The starting design is an antibody Fv directed at a polymerase beta nucleotidyltransferase domain-containing protein from Halovivax. Its heavy chain (HC) lies across a helical surface, while its light chain (LC) meets the loop near the target's N-terminus. All structures and binding effects described here are predicted by computation, not measured.

Target: MEPPAETTHRRAAAAFGRSVRDRFDDELEAIHLFGSVVRREERGVDSDVDLLVVLSDDADESRVTEEIRTIAYDIELDYGVVLSLVIRTQSALERDRNQPFVRTVTRTGQTLYG

Starting design: VH: QVQLQESGAEVMKPGASVKISCKATGYTFTSLLIEWMKQRPGGGLEYIGEILLKYGSTYYNEKFKGKATFTADTSSNTAYMQLSSLTSEDSAVYYCARIEGGEEYWGQGTTLTVSS VL: DIELTQSPATLSVTPGDSVSLSCRASQSVGSNLHWYQQKSHEPPRLLIKYASQSISGIPSRFSGSGSGTDFTLSINSVETEDFGMYFCGQLDDAPLTFGGGTKLEIK

Structure prediction before any mutation:
């Protein structure tokens, strides 16, 4: 499902998703949008864009995380928004599947990739 | 100081295609969100869409899908907009700009005249 | 698409008059409404950002107010260099949209 591209926050989320996917397709399992942007709560330009990035277990986690945060910083500057990233490997996420955060994202998040 | 320099005016026949360039200077990095705008004589601005130069990510106003195509050359910090299947309705001034993110920079405008 | 309706379309005034220009959005844009001035053969120039925030280098006679759907640009004591076109633009939702403009001209 394509993310809604109506607000600045949603356009930034879409740009992030495409940029990360284009660079790390083989090392990426999923990208999920969650939080106030998915719930369509109006917060103006001050609301964070909350994103969960799920890496494959085979990924060079440290390197890929650093590169993903660089992409996020560039997009923050270009769109004037804040990206709040949570980055986990697939196995770490599966291990923690019953934690409240993971359940909330799984139930209410919007998948941008995966 | 960031500057956006557009390519020169164009006179085209109906049915042709044109490619307008927008070169950014004064940046110390290659990431740049560029918006493209259309303004007909005496009219208001129309948002065509946007491109992230570093990453090539695009968004198009639905009204211009199939009409406009954005590309970028990151080595020269240049964005391009191609307009296809030109008609007289495409006659306008086209701006590249950076207006989101709390900053504002505009190109000088590229005048396109489509006449038959 | 969010429509921005500007009124009046044309405003004829004498230098020294104070004027207000209106912009109404078809749905809320919060404070993500911006005002631009455009002179003949020039690109737009930002006057007011986020409905009411001043811009360095813009004369203090320009001010903005409003939020949600109703916005106003005020010019206190119009000067001869102020004649030209004025647009509102919303950067809240894509597609980004602009009003049709108010032409400020000398009476």
């Amino acid at each position: 499902m394509e993310p809604p591209a109506e607000t600045t926050h949603r356009r930034a989320a879409a740009a992030f998703g495409r940029s990360v996917r284009d660079r790390f397709d083989d090392e990426l399992e999923a990208i999920h949008l969650f939080g106030s942007v998915v719930r369509r709560e109006e917060r103006g330009v001050d609301s964070d864009v909350d994103l969960l990035v799920v890496l494959s277990d085979d990924a060079d986690e440290s390197r890929v995380t650093e590169e993903i945060r660089t992409i996020a910083y560039d997009i923050e500057l270009d769109y004037g928004v804040v990206l709040s990233l949570v980055i986990r490997t697939q196995s770490a996420l599966e291990r923690d599947r019953n934690q409240p955060f993971v359940r909330t994202v799984t139930r209410t998040g919007q998948t941008l990739y995966g | 100081q960031v500057q956006l320099q557009e390519s020169g005016a164009e006179v085209m026949k109906p049915g042709a295609s044109v490619k307008i360039s927008c070169k950014a200077t004064g940046y110390t990095f290659t990431s740049l969100l560029i918006e493209w705008m259309k303004q007909r004589p005496g009219g208001g601005l129309e948002y065509i869409g946007e491109i992230l130069l570093k990453y090539g990510s695009t968004y198009y106003n639905e009204k211009f899908k199939g009409k406009a195509t954005f590309t970028a050359d990151t080595s020269s910090n240049t964005a391009y907009m191609q307009l296809s299947s030109l008609t007289s309705e495409d006659s306008a001034v086209y701006y590249c700009a950076r207006i989101e993110g709390g900053e504002e920079y505009w190109g000088q405008g590229t005048t396109l005249t489509v006449s038959s | 698409d969010i429509e921005l309706t500007q009124s009046p379309a044309t405003l004829s005034v004498t230098p020294g008059d104070s004027v207000s220009l209106s912009c109404r959005a078809s749905q809320s844009v919060g404070s993500n409404l911006h005002w631009y001035q455009q002179k003949s053969h020039e690109p737009p120039r930002l006057l007011i950002k986020y409905a009411s925030q001043s811009i360095s280098g813009i004369p203090s006679r320009f001010s903005g107010s409003g939020s949600g759907t109703d916005f106003t640009l005020s010019i206190n004591s119009v000067e001869t260099e102020d004649f030209g076109m004025y647009f509102c633009g919303q950067l809240d939702d894509a597609p980004l949209t602009f009003g049709g403009g108010t032409k400020l001209e000398i009476k």

Numbering runs sequentially along each chain, not by an antibody scheme. Binder residues carry HC or LC, and unmarked residues belong to the target.

HC S31, HC L33 and HC R98 gather around the target's acidic D78, while HC K54 and HC Y55 engage D74, one helical turn away. HC E50 and HC E100 form salt bridges with R11, and the backbone of CDR-L3 hydrogen-bonds to E6 and T8.

## Round 1: CDR-H2 and CDR-L3

The mutations are Y to S at HC position 55 and A to R at LC position 94. HC Y55 lies against S19, I71 and D74, hydrogen-bonding to the last. LC A94 touches R11 and pairs its backbone with that of E6.

The variant ranks worse than the start and has no reliable pose. Losing the aromatic ring or placing a positive charge beside R11 could each be responsible.

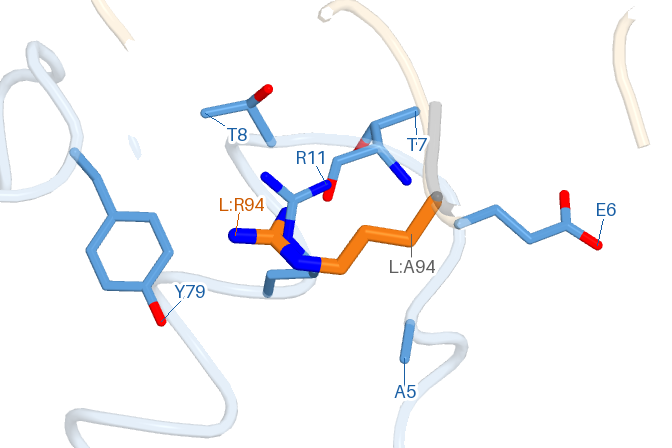
A to R at LC position 94 is overlaid on the earlier pose near E6 and R11, with the old side chain gray, the new one orange and target residues blue. In every panel, a dashed line is a polar contact in that particular model; the text follows the consensus of the predictions, so the two can differ.

## Round 2: CDR-H1, CDR-H3 and CDR-L3

This round combines S to H at HC position 31, G to Y at HC position 101 and D to S at LC position 93. The serine touches D74 and hydrogen-bonds to D78, the glycine grazes L77 through G80, and the aspartate rests against the similarly charged E6.

The combination comes out behind in the prediction, and its placement is uncertain. Crowding near D78 may outweigh any relief of charge repulsion.

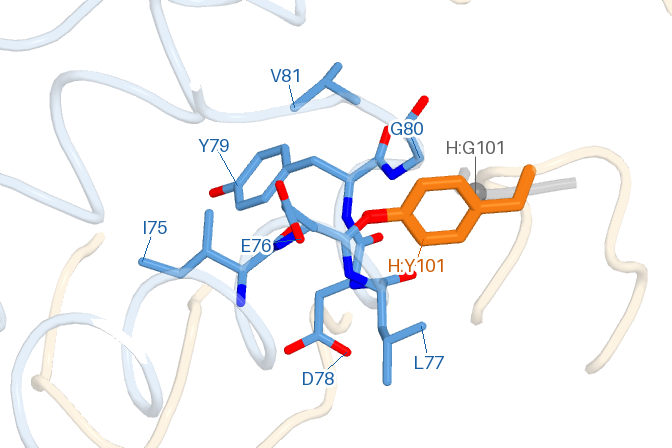
G to Y at HC position 101 is overlaid on the earlier pose beside L77, D78, Y79 and G80.

## Round 3: CDR-H1

L to F at HC position 33 enlarges a residue that sits against D78 and Y79 and bonds to D78 through its backbone.

This design is predicted to bind more weakly than the start. No dependable pose emerges, but a rigid ring may be too bulky here.

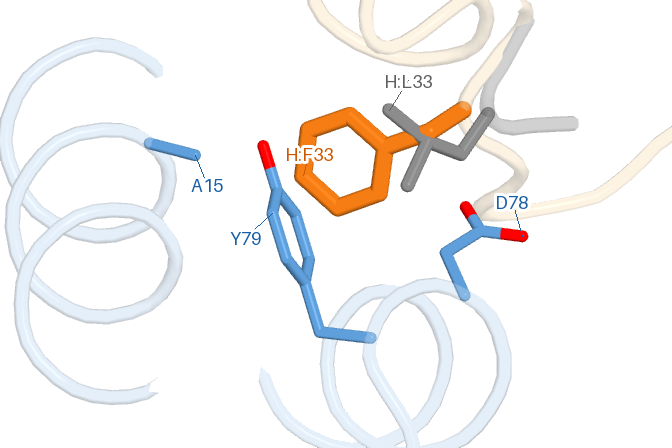
L to F at HC position 33 appears on the earlier pose with A15, D78 and Y79.

## Round 4: CDR-H3, CDR-L1 and CDR-L3

R to F at HC position 98 accompanies S to L at LC position 28 and D to R at LC position 92. HC R98 forms a salt bridge with D78 and bonds to the L77 backbone. LC S28 has no consistent contact, and LC D92 shares a backbone hydrogen bond with T8.

The result ranks worse, with its contacts unresolved. Phenylalanine cannot supply arginine's charge or hydrogen bonds, although the LC mutations may also contribute.

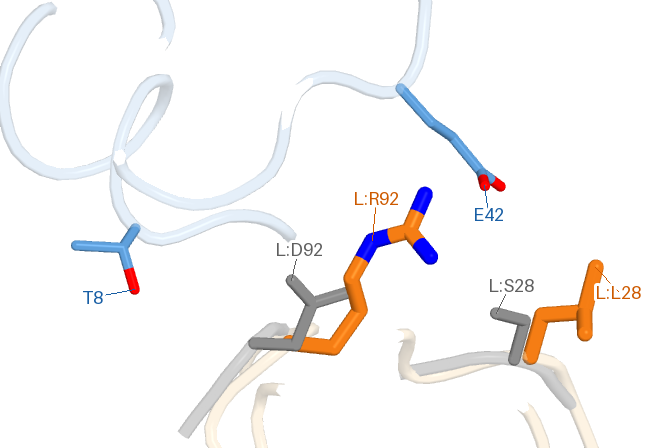
D to R at LC position 92 and S to L at LC position 28 appear on the earlier pose with T8 and E42.

## Round 5: CDR-H2 and CDR-L1

Two serines change: S to E at HC position 57 and S to R at LC position 28. Only the first has a steady contact, a hydrogen bond to S19.

In the prediction, the pair comes out behind the start and cannot be placed reliably. Glutamate may be too long to preserve that bond.

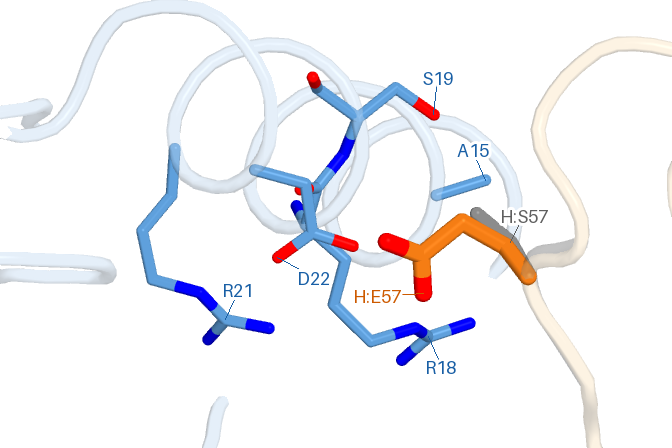
S to E at HC position 57 is overlaid on the earlier pose near R18, S19 and D22.

## Round 6: Three leucines

The mutations are L to H at HC position 32 and L to Q at LC positions 91 and 96. HC L32 brushes D78, LC L91 bonds to T8 through its backbone, and LC L96 just reaches R11.

Predicted binding is weaker, and the pose is uncertain. Making three hydrophobic residues polar might loosen the packing that supports the loops.

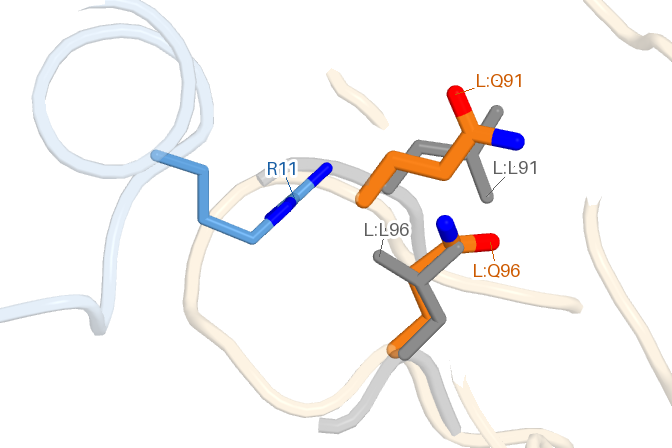
L to Q at LC positions 91 and 96 appears on the earlier pose beside R11.

## Round 7: CDR-H2

K to M at HC position 54 is paired with Y to F at HC position 59. The lysine forms a salt bridge with D74, and the tyrosine rests on A5 and R11.

This variant ranks worse than the start, which remains the current lead. Without a trustworthy pose, the lost charge is a plausible cause, but the lost hydroxyl cannot be excluded.

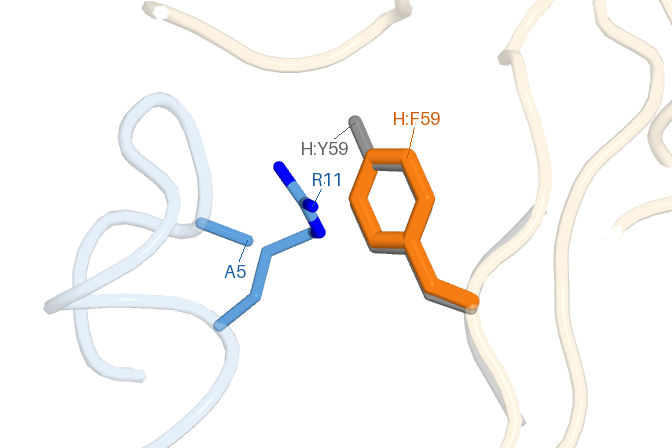
Y to F at HC position 59 is overlaid on the earlier pose with A5 and R11.

## Round 8: CDR-H2

L to I at HC position 52 reshapes a side chain nestled against I75, D78 and Y79.

The design comes out ahead in the prediction and becomes the current lead. HC I52 only skims A15, S19, I75 and D78. Elsewhere, HC E35 gains a salt bridge with R11, while LC A94 stops packing there. The lighter local contacts do not explain the gain, though branching closer to the backbone may let the interface settle differently.

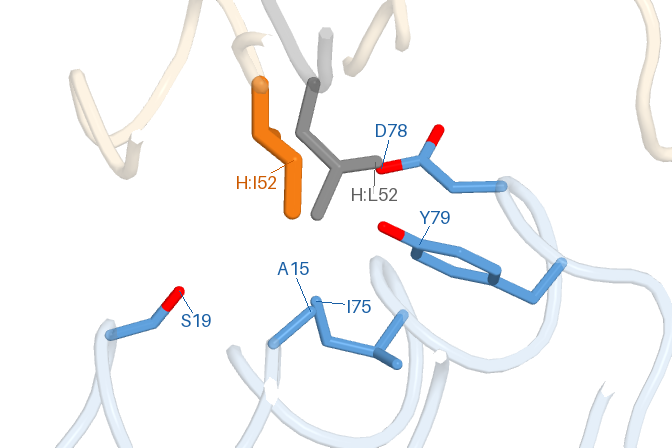
L to I at HC position 52 is shown with A15, S19, I75, D78 and Y79.

## Round 9: CDR-H1 and CDR-H3

Three HC mutations come together: T to R at position 30, I to L at position 99 and G to N at position 101. The threonine hydrogen-bonds to D74, the isoleucine has no steady contact, and the glycine grazes D78.

The variant ranks far better than the current lead, and all three mutations are carried forward. In a shifted pose, HC R30 rests on L77 and HC L99 lies against D78 and Y79. HC N101 makes backbone-to-backbone hydrogen bonds with L77 and D78, as HC G102 does with D78. HC S57 and HC Y59 also settle against R18. A closer fit of CDR-H3 to the helix end, where backbone carbonyls are typically exposed, probably helps, but no single mutation can be credited.

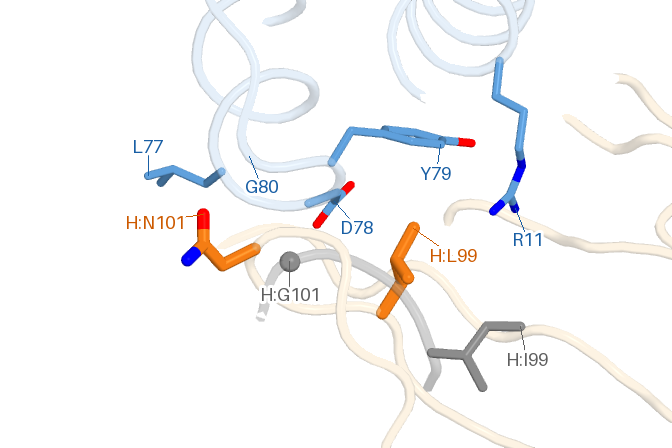
G to N at HC position 101 and I to L at HC position 99 are shown with L77, D78 and Y79.

## Round 10: CDR-H3 and CDR-L3

N to D at HC position 101 joins L to A at LC position 96. In the current lead, the asparagine's backbone bonds to L77 and D78, and the leucine leans on R11.

The pair is predicted to bind far more weakly. The pose moves, neither new residue holds a contact, and HC L99 loses its packing, although HC R30 gains a salt bridge with D74. A negative charge may be unwelcome at this acidic helix end, and alanine may leave R11 less supported.

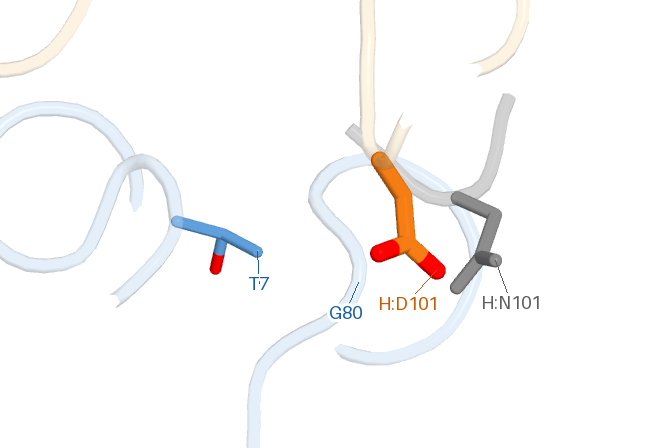
N to D at HC position 101 is shown with T7 and G80, the old binder overlaid on the new pose.

## Round 11: CDR-H1

L to A at HC position 33 shortens a side chain lying against D78 and Y79.

The prediction puts this design far behind the current lead. In the altered pose, HC A33 offers only a backbone bond to D78, HC L99 comes off D78 and Y79, and HC S31 comes off D74. New salt bridges from HC R30 to D74 and HC R98 to D78 do not compensate. Together with round 3, this suggests that leucine's intermediate size suits the site.

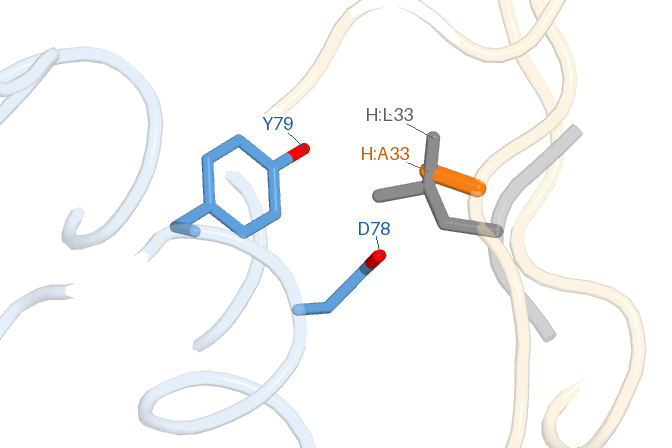
L to A at HC position 33 is shown beside D78 and Y79.

## Round 12: CDR-H3 and CDR-L3

The mutations are L to M at HC position 99 and L to Y at LC position 91. The first leucine contacts D78 and Y79, while the second lightly meets T7, T8 and R11.

This combination ranks far worse. HC M99 keeps only Y79, whereas LC Y91 rests on R11 and bonds to T7 through its backbone. Reduced packing at D78 or tyrosine's bulk could be the cost.

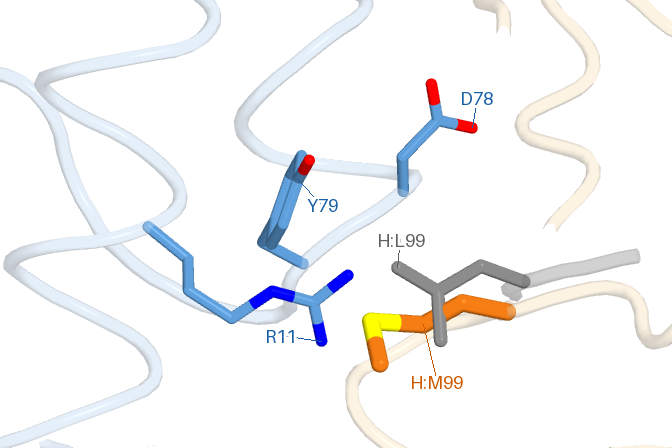
L to M at HC position 99 is shown with R11, D78 and Y79.

## Round 13: CDR-H1

S to R at HC position 31 puts a positive charge where serine touches D74.

Predicted binding is far weaker than the current lead's, and no reliable pose is found. Despite the nearby acids, there may be too little room for arginine.

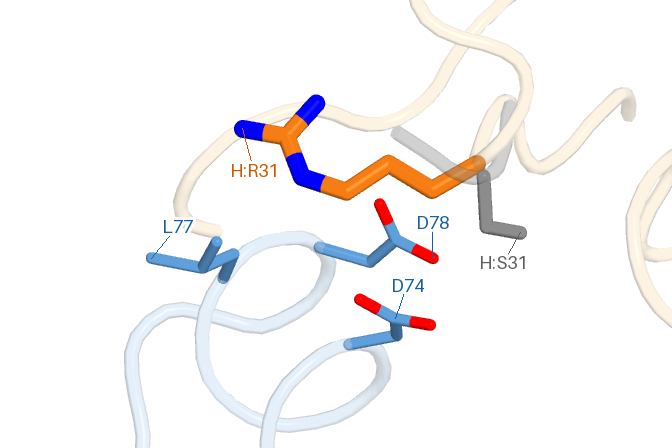
S to R at HC position 31 is shown near D74, L77 and D78.

## Round 14: CDR-H3

E to N at HC position 100 neutralizes a residue that now only brushes L77 and D78.

The variant comes out far behind in the prediction. HC N100 grazes D78 and Y79, and the pose shifts. Salt bridges from HC E35 to R11 and HC E50 to R18 disappear, while contacts form elsewhere with D74, R11 and T8. The glutamate's own contacts do not explain the drop, so it may support the pose indirectly.

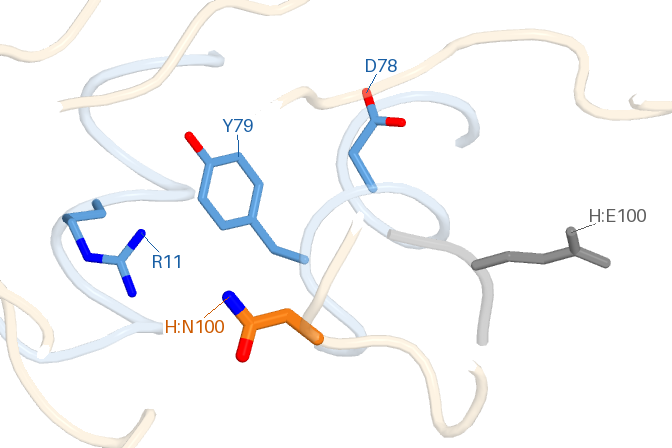
E to N at HC position 100 is shown with R11, D78 and Y79, the old binder overlaid on the new pose.

## Round 15: CDR-L2 and CDR-L3

Y to L at LC position 50 comes with A to D at LC position 94. The tyrosine just reaches T8, and the alanine now lacks a steady contact.

The design is predicted to bind more tightly and becomes the current lead. LC L50 makes no consistent contact, while LC D94 lies against R11 and forms a salt bridge. That pairing is a likely contributor, though neither mutation is tested alone. HC R30 also bridges to D74, but it does so in several lower-ranked variants too.

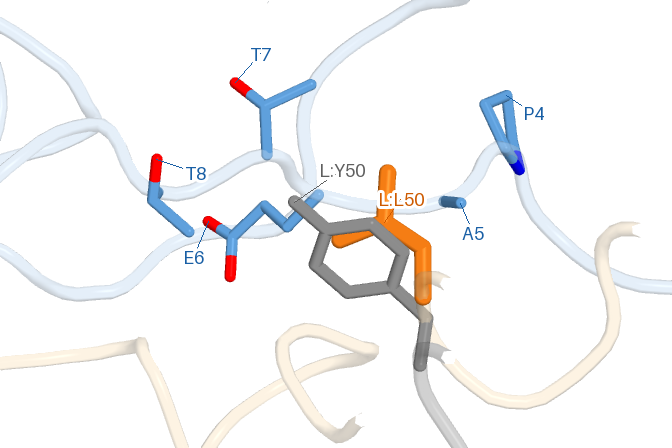
Y to L at LC position 50 is shown with target residues P4 through T8.

## What the predictions favor

The best design comes from round 15 and ranks far better than the start, with a confidently predicted interface. Its new residues are HC R30, HC I52, HC L99, HC N101, LC L50 and LC D94.

Final design: VH: QVQLQESGAEVMKPGASVKISCKATGYTFRSLLIEWMKQRPGGGLEYIGEIILKYGSTYYNEKFKGKATFTADTSSNTAYMQLSSLTSEDSAVYYCARLENGEEYWGQGTTLTVSS VL: DIELTQSPATLSVTPGDSVSLSCRASQSVGSNLHWYQQKSHEPPRLLIKLASQSISGIPSRFSGSGSGTDFTLSINSVETEDFGMYFCGQLDDDPLTFGGGTKLEIK

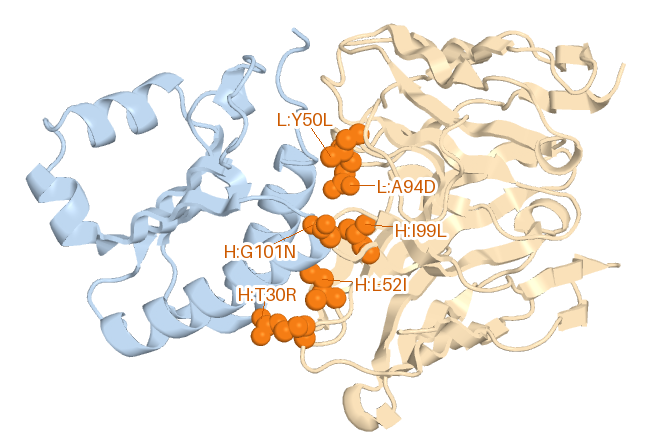
The final complex shows the target in pale blue and the binder in pale orange, with side chains changed from the start as orange spheres.

Around D78 and Y79, the predictions favor leucines at HC positions 33 and 99, isoleucine nearby at HC position 52, and backbone hydrogen bonds from HC N101 and HC G102. Complementary charges flank this core: HC R30 and HC K54 meet D74, HC E35, HC E50 and LC D94 surround R11, and LC D92 pairs with R10. The aromatic HC Y55 covers S19, R23, I71 and D74, HC Y59 rests on R18, and small serines at HC positions 31 and 57 supply hydrogen bonds.

The single mutations argue against phenylalanine or alanine at HC position 33, arginine at HC position 31 and asparagine in place of HC E100. Less directly, the combined mutations discourage a positive charge facing R11, an acid at HC position 101, and removing HC K54, HC Y55 or HC R98. Added salt bridges appear to help predicted binding only when the packing at D78 and Y79 survives.